# A minibinder for a Bacteroidales pyridoxamine 5'-phosphate oxidase domain protein

Our starting design was a 71-residue minibinder with three helices, modelled against a pyridoxamine 5'-phosphate oxidase N-terminal domain-containing protein from Bacteroidales. None of the binders here was made or tested, so every structure and binding effect is a prediction.

The target sequence: MEEALDFLKNHKEVAFATCEGNRPKIRIFQIMRQEGNTLYFATSAQKAVYKQLQENPYVEILTMDNQVSVRCVGKANFDVDDERKKWIYDHNDVLSRLYSSYDKMVYFSLEITETDYYDLRPTPPILRHFNIVEGTEAGGFVGERFTKKKQV

The starting design: MTAYELATQIHRKEKRLDAMDDSGKGDEEFFREMVEIALQIIALFSQAKAQGHIDVLAYLLLDDVDPKRFS

Computed backbone of the complex, before any changes:
């Protein structure tokens, strides 16, 4: 799990998937604060994603770089304390350029419940699955790379 | 890439992503295309940061920014 959290610290722009009824919707959000398995974001109440999260708080995020990927499943929570809101606003390069004060946005946390960590660089490739709720880890090779013959 | 070129590509890809509809496609093809576009946008944001075009990151929060304001 530590490797996956470290990857997110260096890859803060993530594909952020929500539901609109039975339809998947995706956009790019930035992780603005990270505290263990809890990620923090800010958005506008005018965006469709705000309504989507109010109706269904379940989220999946994905980011990938150089054959390493992290995918997290979690639940959004809009109960963010005022001190974290101020910190996020004050430490973000974009928010203060767009908004005159910290209270102009909607803040939410994503409480991660499960994580997949894929690393395709080594042989064999690495898959690690973390269940945060159960406190378990599973691993192994995912896919059929061994069965694919390379031509000489 | 210039800030204008990055903003134009991000804007176009975000519009494509918002407009995506699974009618006429299989579920796997639809999700693959969504993820591919999202990863392309992530790479464009990474490039904007590396080149010091920080104002381009406004697309993380704003939907209808005219790319020409970054020229």
């Amino acid at each position: 799990m530590e490797e996956a959290l470290d990857f997110l610290k260096n890859h803060k722009e993530v594909a952020f998937a929500t539901c609109e009824g039975n339809r998947p919707k995706i956009r790019i959000f930035q992780i603005m604060r990270q505290e263990g398995n809890t990620l923090y974001f800010a958005t506008s109440a005018q965006k469709a994603v705000y309504k989507q999260l109010q109706e269904n708080p379940y989220v999946e995020i994905l980011t990938m770089d150089n054959q390493v990927s992290v995918r997290c499943v979690g639940k959004a929570n809009f109960d963010v304390d005022d001190e974290r809101k101020k910190w996020i606003y004050d430490h973000n390069d974009v928010l203060s350029r767009l908004y005159s004060s910290y209270d102009k946005m909607v803040y939410f946390s994503l409480e991660i419940t499960e994580t997949d960590y894929y690393d395709l660089r080594p042989t064999p490739p690495i898959l690690r699955h973390f269940n945060i709720v159960e406190g378990t880890e599973a691993g192994g090779f995912v896919g059929e790379r061994f069965t694919k013959k390379k031509q000489v | 890439m210039t800030a204008y070129e990055l903003a134009t590509q991000i804007h176009r890809k975000e519009k494509r992503l918002d407009a995506m509809d699974d009618s006429g496609k299989g579920d796997e093809e639809f999700f693959r295309e969504m993820v591919e576009i999202a990863l392309q946008i992530i790479a464009l944001f990474s490039q904007a940061k590396a080149q010091g075009h920080i104002d381009v990151l406004a697309y993380l929060l704003l939907d209808d920014v005219d790319p020409k304001r970054f020229s």

The binder's first helix met the target at K25 and I26. Its second helix lay across the target's strands, touching P24, I26, I28 and M64 among others, and its third reached the target's V94, L95 and L98. Salt bridges joined binder K49 to target E13, binder D55 to target R97, and binder D63 to target K47. Each mutant was built on the best design up to that point, the current lead, and compared with it.

1. We begin with L39I, after which predicted binding was worse than that of the starting design. The leucine, in the second helix, rested against target M64, and so did the isoleucine. The contacts therefore did not explain the loss, although a side chain that branches close to the backbone may have suited the helix less well. Leucine stayed.

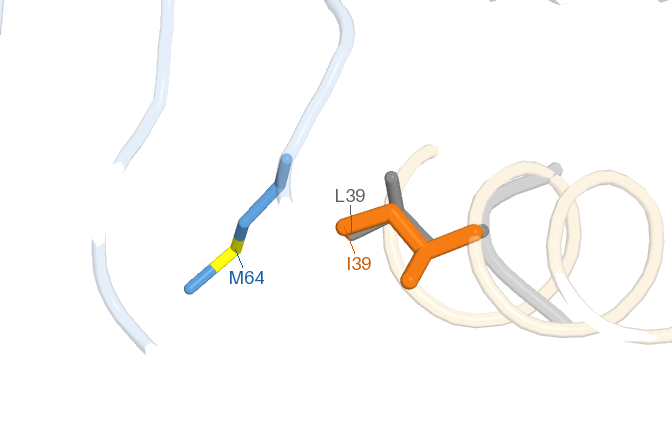
L39I beside target M64, with the old side chain in gray, the new one in orange and the target in blue. Dashes in these pictures mark polar contacts in a single prediction; the discussion ignores those that don't recur across predictions.

2. With A38V, the modelled interaction was severely undermined. This second-helix alanine only grazed target A15, I26 and I28, and the valine mutant could not be placed reliably on the target. Probably there was too little room for two more methyl groups, so light contact need not mean spare space. The substitution was dropped.

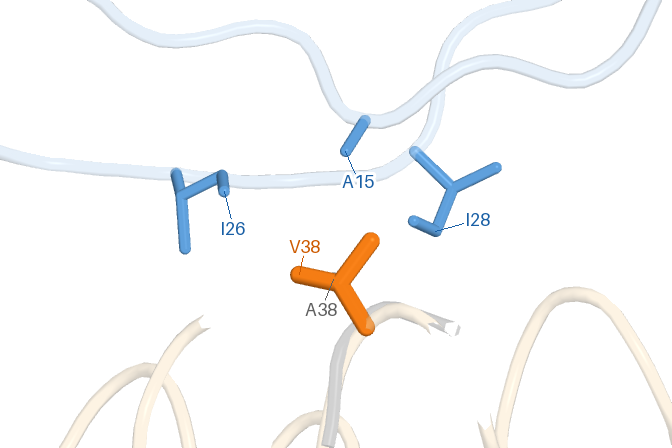
A38V, laid onto the earlier design's pose, with target A15, I26 and I28.

3. K49E was predicted to render the binder far less potent at binding the target. The lysine, in the second helix, had formed a salt bridge with target E13, and with glutamate no dependable binding arrangement emerged. Reversing the charge presumably turned an attraction into a repulsion. Lysine was kept.

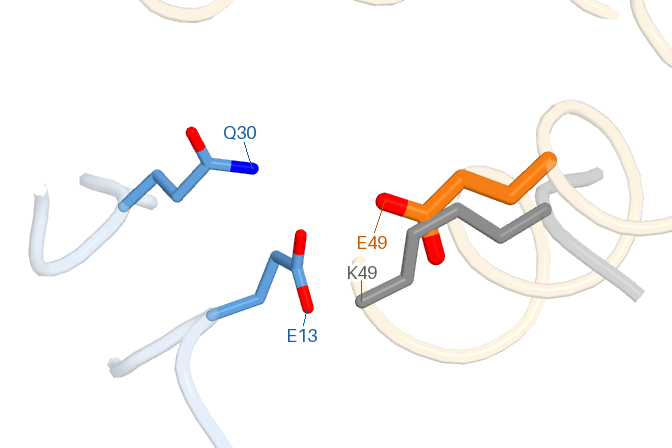
K49E with target E13 and Q30.

4. After L57Y, computed binding was much worse than that of the current lead. The third-helix leucine had touched target V94. Tyrosine kept that contact, reached target Q30 and hydrogen-bonded to target E13. Meanwhile binder L62 gained target Y99, and binder L60 lost target E13. The ring may have crowded its neighbours, but the contacts gave no clear reason for so large a loss. Leucine remained.

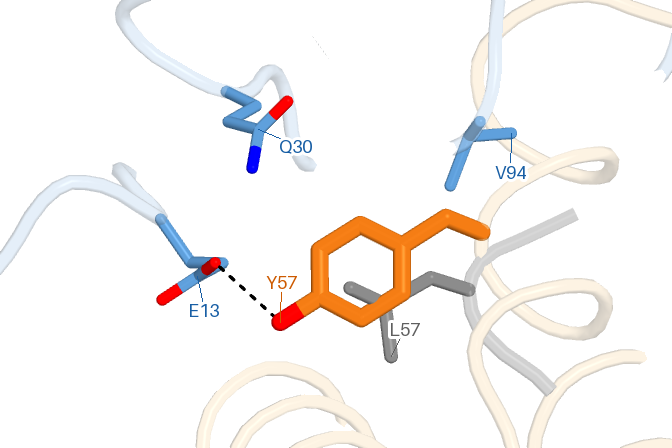
L57Y with target E13, Q30 and V94.

5. L60M badly undermined the predicted interaction. From the third helix, the leucine had nestled against target E13, I28 and Q30, while its backbone hydrogen-bonded to target K47. Methionine left the binder's placement uncertain. It is also hydrophobic, which suggested that this site depended on leucine's particular shape. The current lead stood.

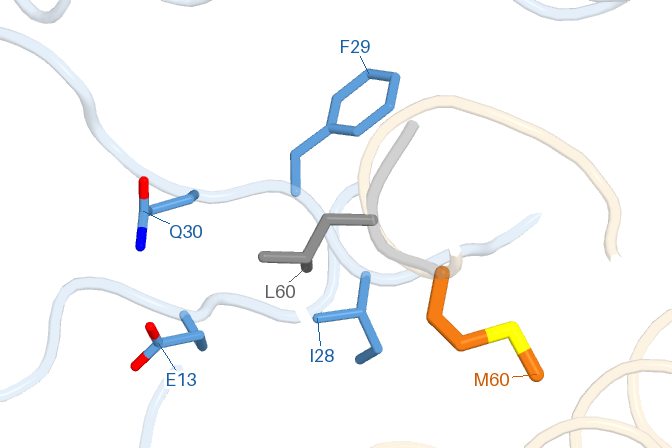
L60M with target E13, I28, F29 and Q30.

6. Next door, L61A was expected to make the binder far less potent than the current lead. The leucine had leaned on target L95 and L98, and the alanine mutant yielded no convincing complex. A lone methyl group probably left that hydrophobic patch uncovered. This mutant was set aside.

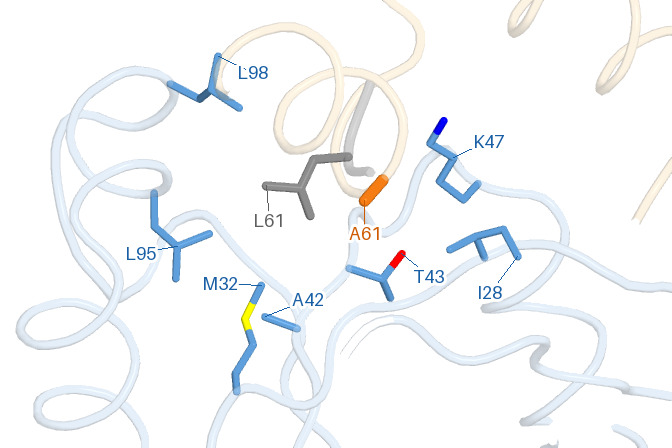
L61A amid target residues including I28, M32, L95 and L98.

7. After D21N, predicted binding was better than that of the current lead. The aspartate, in the first helix, had made no lasting target contact. Asparagine lay against target K25, bonded to it through its own backbone, and hydrogen-bonded to the backbone of target I26. An amide can donate a hydrogen bond where a carboxylate cannot, which may explain the fit to this strand. Elsewhere, binder G24 gained a backbone hydrogen bond to target R23, binder L39 reached target L62, and binder L61 reached target V94. This mutant became the current lead.

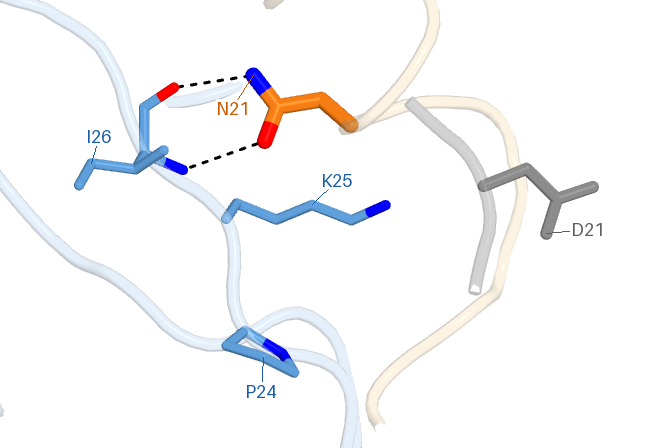
D21N with target P24, K25 and I26, the old binder laid onto the new pose.

8. Owing to D63Q, the modelled interaction was greatly weakened. The aspartate, in the loop after the third helix, had paired with target K47, and the glutamine mutant had no trustworthy bound structure. Glutamine is polar but neutral, so the missing negative charge was the likely cause. Aspartate stayed.

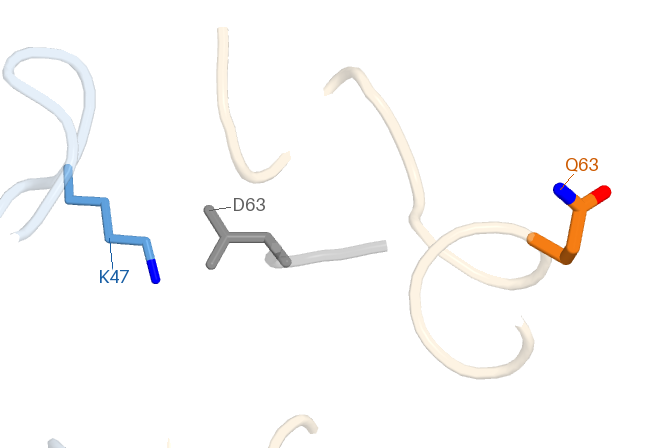
D63Q, laid onto the earlier design's pose, with target K47.

9. I42N was predicted to leave the binder much less potent. The isoleucine, in the second helix, had sat against target E13, V14, A15 and I28, and with asparagine the binder's position became doubtful. Burying an amide on this largely nonpolar surface would probably cost it its bonds to water with little in return. Isoleucine was retained.

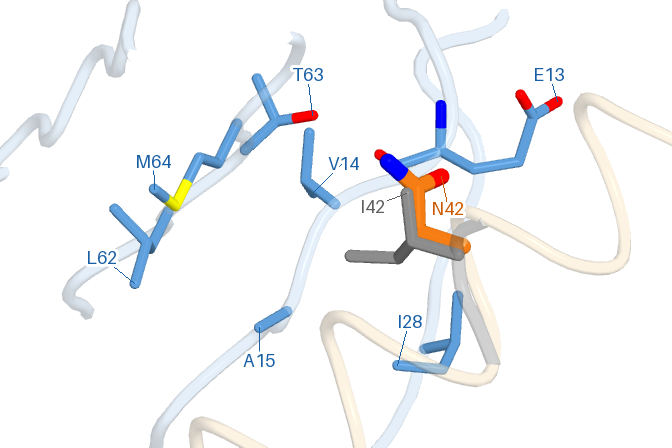
I42N, laid onto the earlier design's pose, with target residues including E13, V14, A15 and I28.

10. With F31V, computed binding surpassed that of the current lead. Both phenylalanine and valine, in the second helix, touched target P24, while binder L17 lost its contact with target I26. That did not account for a gain, though the smaller side chain may have let the helix settle more comfortably. F31V was carried forward alongside D21N.

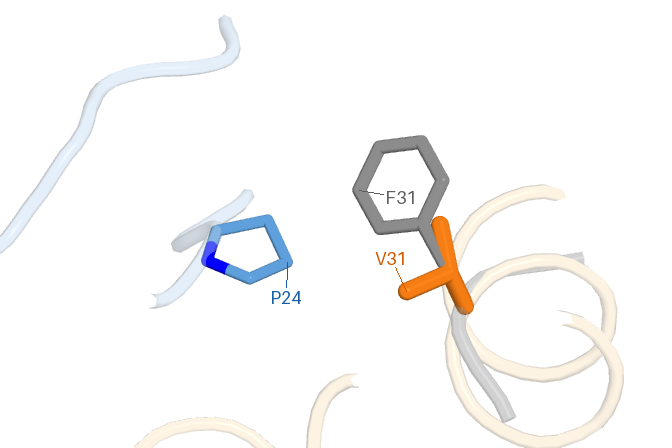
F31V beside target P24.

11. Through I41K, the predicted interaction was sharply undermined. This second-helix isoleucine had pressed against target I28, as had binder I42, F45 and L60. The lysine mutant found no well-defined seat on the target, plausibly because it brought a charge into that hydrophobic cluster. The current lead was unchanged.

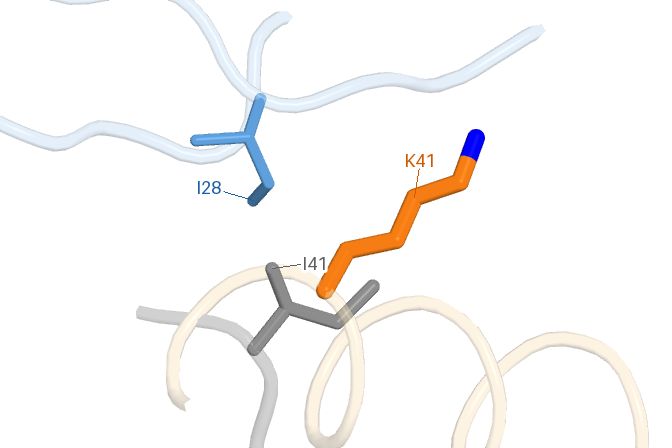
I41K beside target I28.

12. N21D, which restored the starting residue, was expected to render the binder far less potent than the current lead. The hydrogen bonds to target K25 and I26 disappeared, the aspartate merely brushed target R23, and binder G24 lost its bond to that arginine. This supported the idea that the strand favored an amide, even with positive target residues nearby. Asparagine was kept.

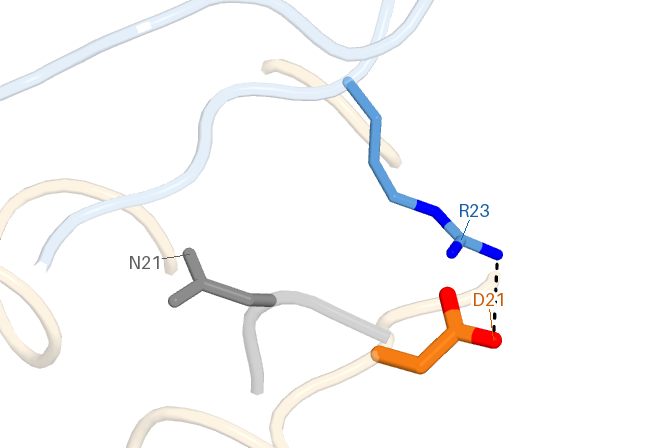
N21D with target R23, the old binder laid onto the new pose.

13. After L61F, modelled binding was better than that of the current lead. By now this third-helix leucine touched target V94, L95 and L98 and made a backbone hydrogen bond to target K47. Phenylalanine lost that bond but kept the hydrophobic contacts and extended them to target M32 and M105. Together with the alanine result, this suggested a nonpolar pocket that rewarded fuller occupation. L61F joined D21N and F31V in the current lead.

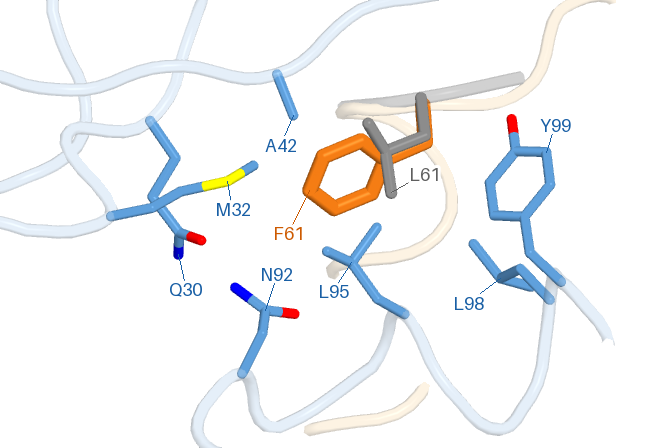
L61F amid target residues including M32, L95, L98 and Y99.

14. D22S left the predicted interaction essentially undisturbed. Aspartate and serine alike only skimmed target K25 from the first helix, so the negative charge seemed to contribute little here, in contrast to the charge on binder D63. The substitution was not carried forward.

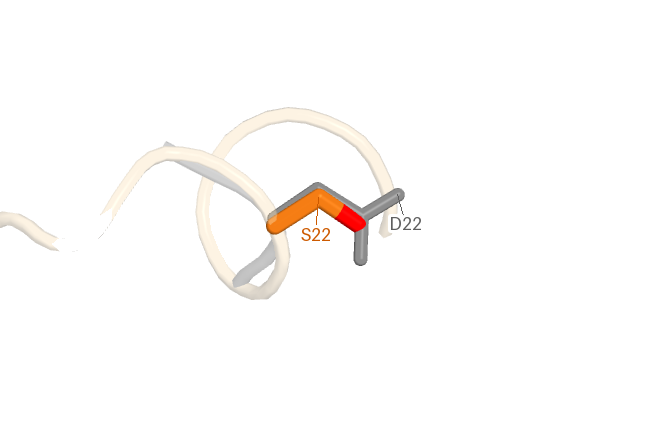
D22S, with no target residue close enough to be drawn.

15. L60F was predicted to make the binder far less potent than the current lead. The ring kept leucine's contacts with target E13, I28 and Q30 and added target F29. However, binder L39 lost target L62, and binder L57 lost target V94. The bulk that suited position 61 may here have levered other parts of the interface apart. Leucine stayed.

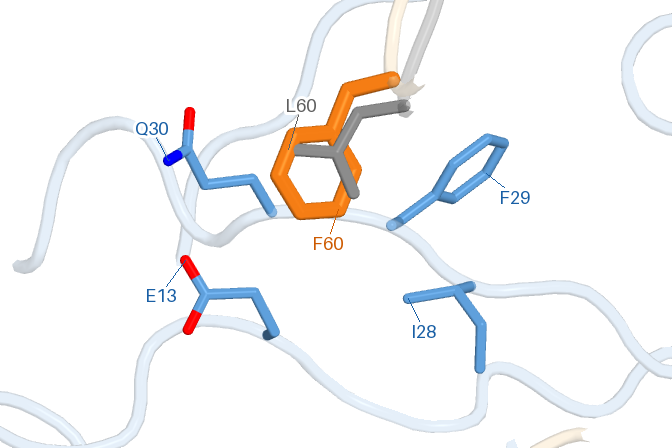
L60F with target E13, I28, F29 and Q30.

16. After L60V, computed binding was much worse than that of the current lead. Valine held none of leucine's target contacts steadily. Binder F61 gained target Q30, but binder K49 no longer lay against target E13, and binder L57 lost target V94. Valine was probably too short, and with methionine and phenylalanine also disfavored, the site appeared to need both leucine's reach and its shape. Leucine was kept again.

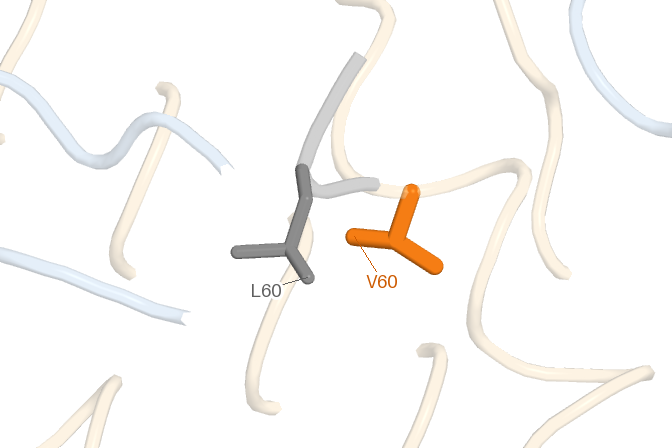
L60V, the old binder laid onto the new pose, with no target residue close enough to be drawn.

17. With G24E, the modelled interaction was about as strong as before. The glycine, in the loop between the first two helices, had made a backbone hydrogen bond to target R23, whereas glutamate hardly reached that arginine. Either the bond mattered little or attraction between the opposite charges made up for it. The current lead kept its glycine.

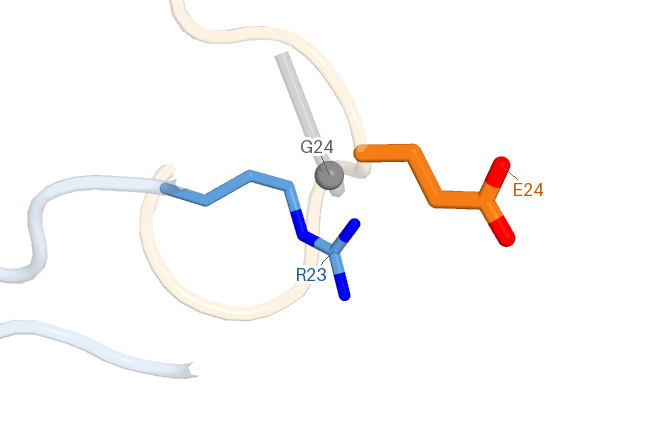
G24E beside target R23.

18. V31L was expected to leave the binder about as potent as the current lead. Leucine rested on target P24 from the second helix, just as valine had. The position thus seemed to accept either aliphatic side chain, although valine had outdone the aromatic one. Valine remained.

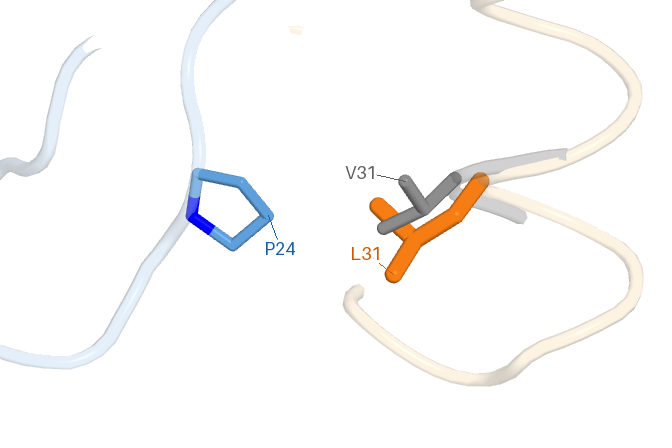
V31L beside target P24.

19. After Y4K, predicted binding was on par with that of the current lead. Neither tyrosine nor lysine made a persistent target contact from this spot early in the first helix, which probably explains why so large a chemical change mattered so little. The substitution was not adopted.

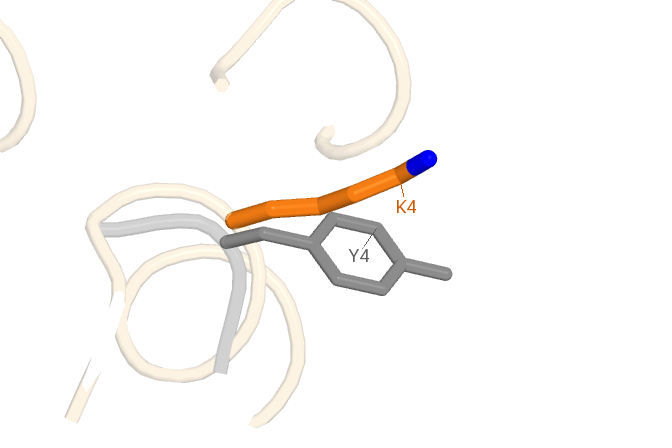
Y4K, with no target residue close enough to be drawn.

The best design overall was therefore D21N+F31V+L61F. Its interface was modelled with confidence, and it was predicted to bind far better than the starting design.

Its sequence: MTAYELATQIHRKEKRLDAMNDSGKGDEEFVREMVEIALQIIALFSQAKAQGHIDVLAYLFLDDVDPKRFS

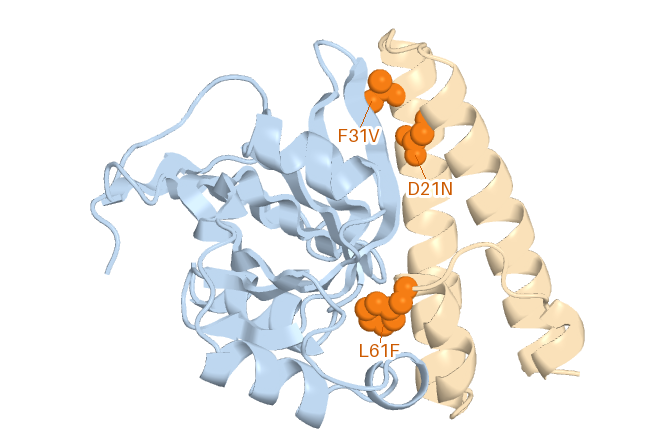
The whole final complex, with the target in pale blue, the binder in pale orange and the side chains of D21N+F31V+L61F as orange spheres.

So what did this target want from a binder? The predictions favored a closely fitted hydrophobic centre on the target's strands, with isoleucines at binder positions 41 and 42 against target I28, a small alanine at 38, and leucines at 39 and 60. At binder position 61 they favored a large aromatic side chain reaching target M32, L95, L98 and M105, and at 31 a modest aliphatic one against target P24.

Around that centre, they favored asparagine at binder position 21 to hydrogen-bond with the target's backbone, a positive charge at 49 facing target E13, and a negative charge at 63 facing target K47. Binder positions 4, 22 and 24 tolerated the substitutions tried.

They argued against polar or charged side chains in the hydrophobic centre and against breaking either of those salt bridges. They also disfavored aspartate at binder position 21, extra bulk at 38 or 57, a small side chain at 61, and every replacement tried for the leucine at 60.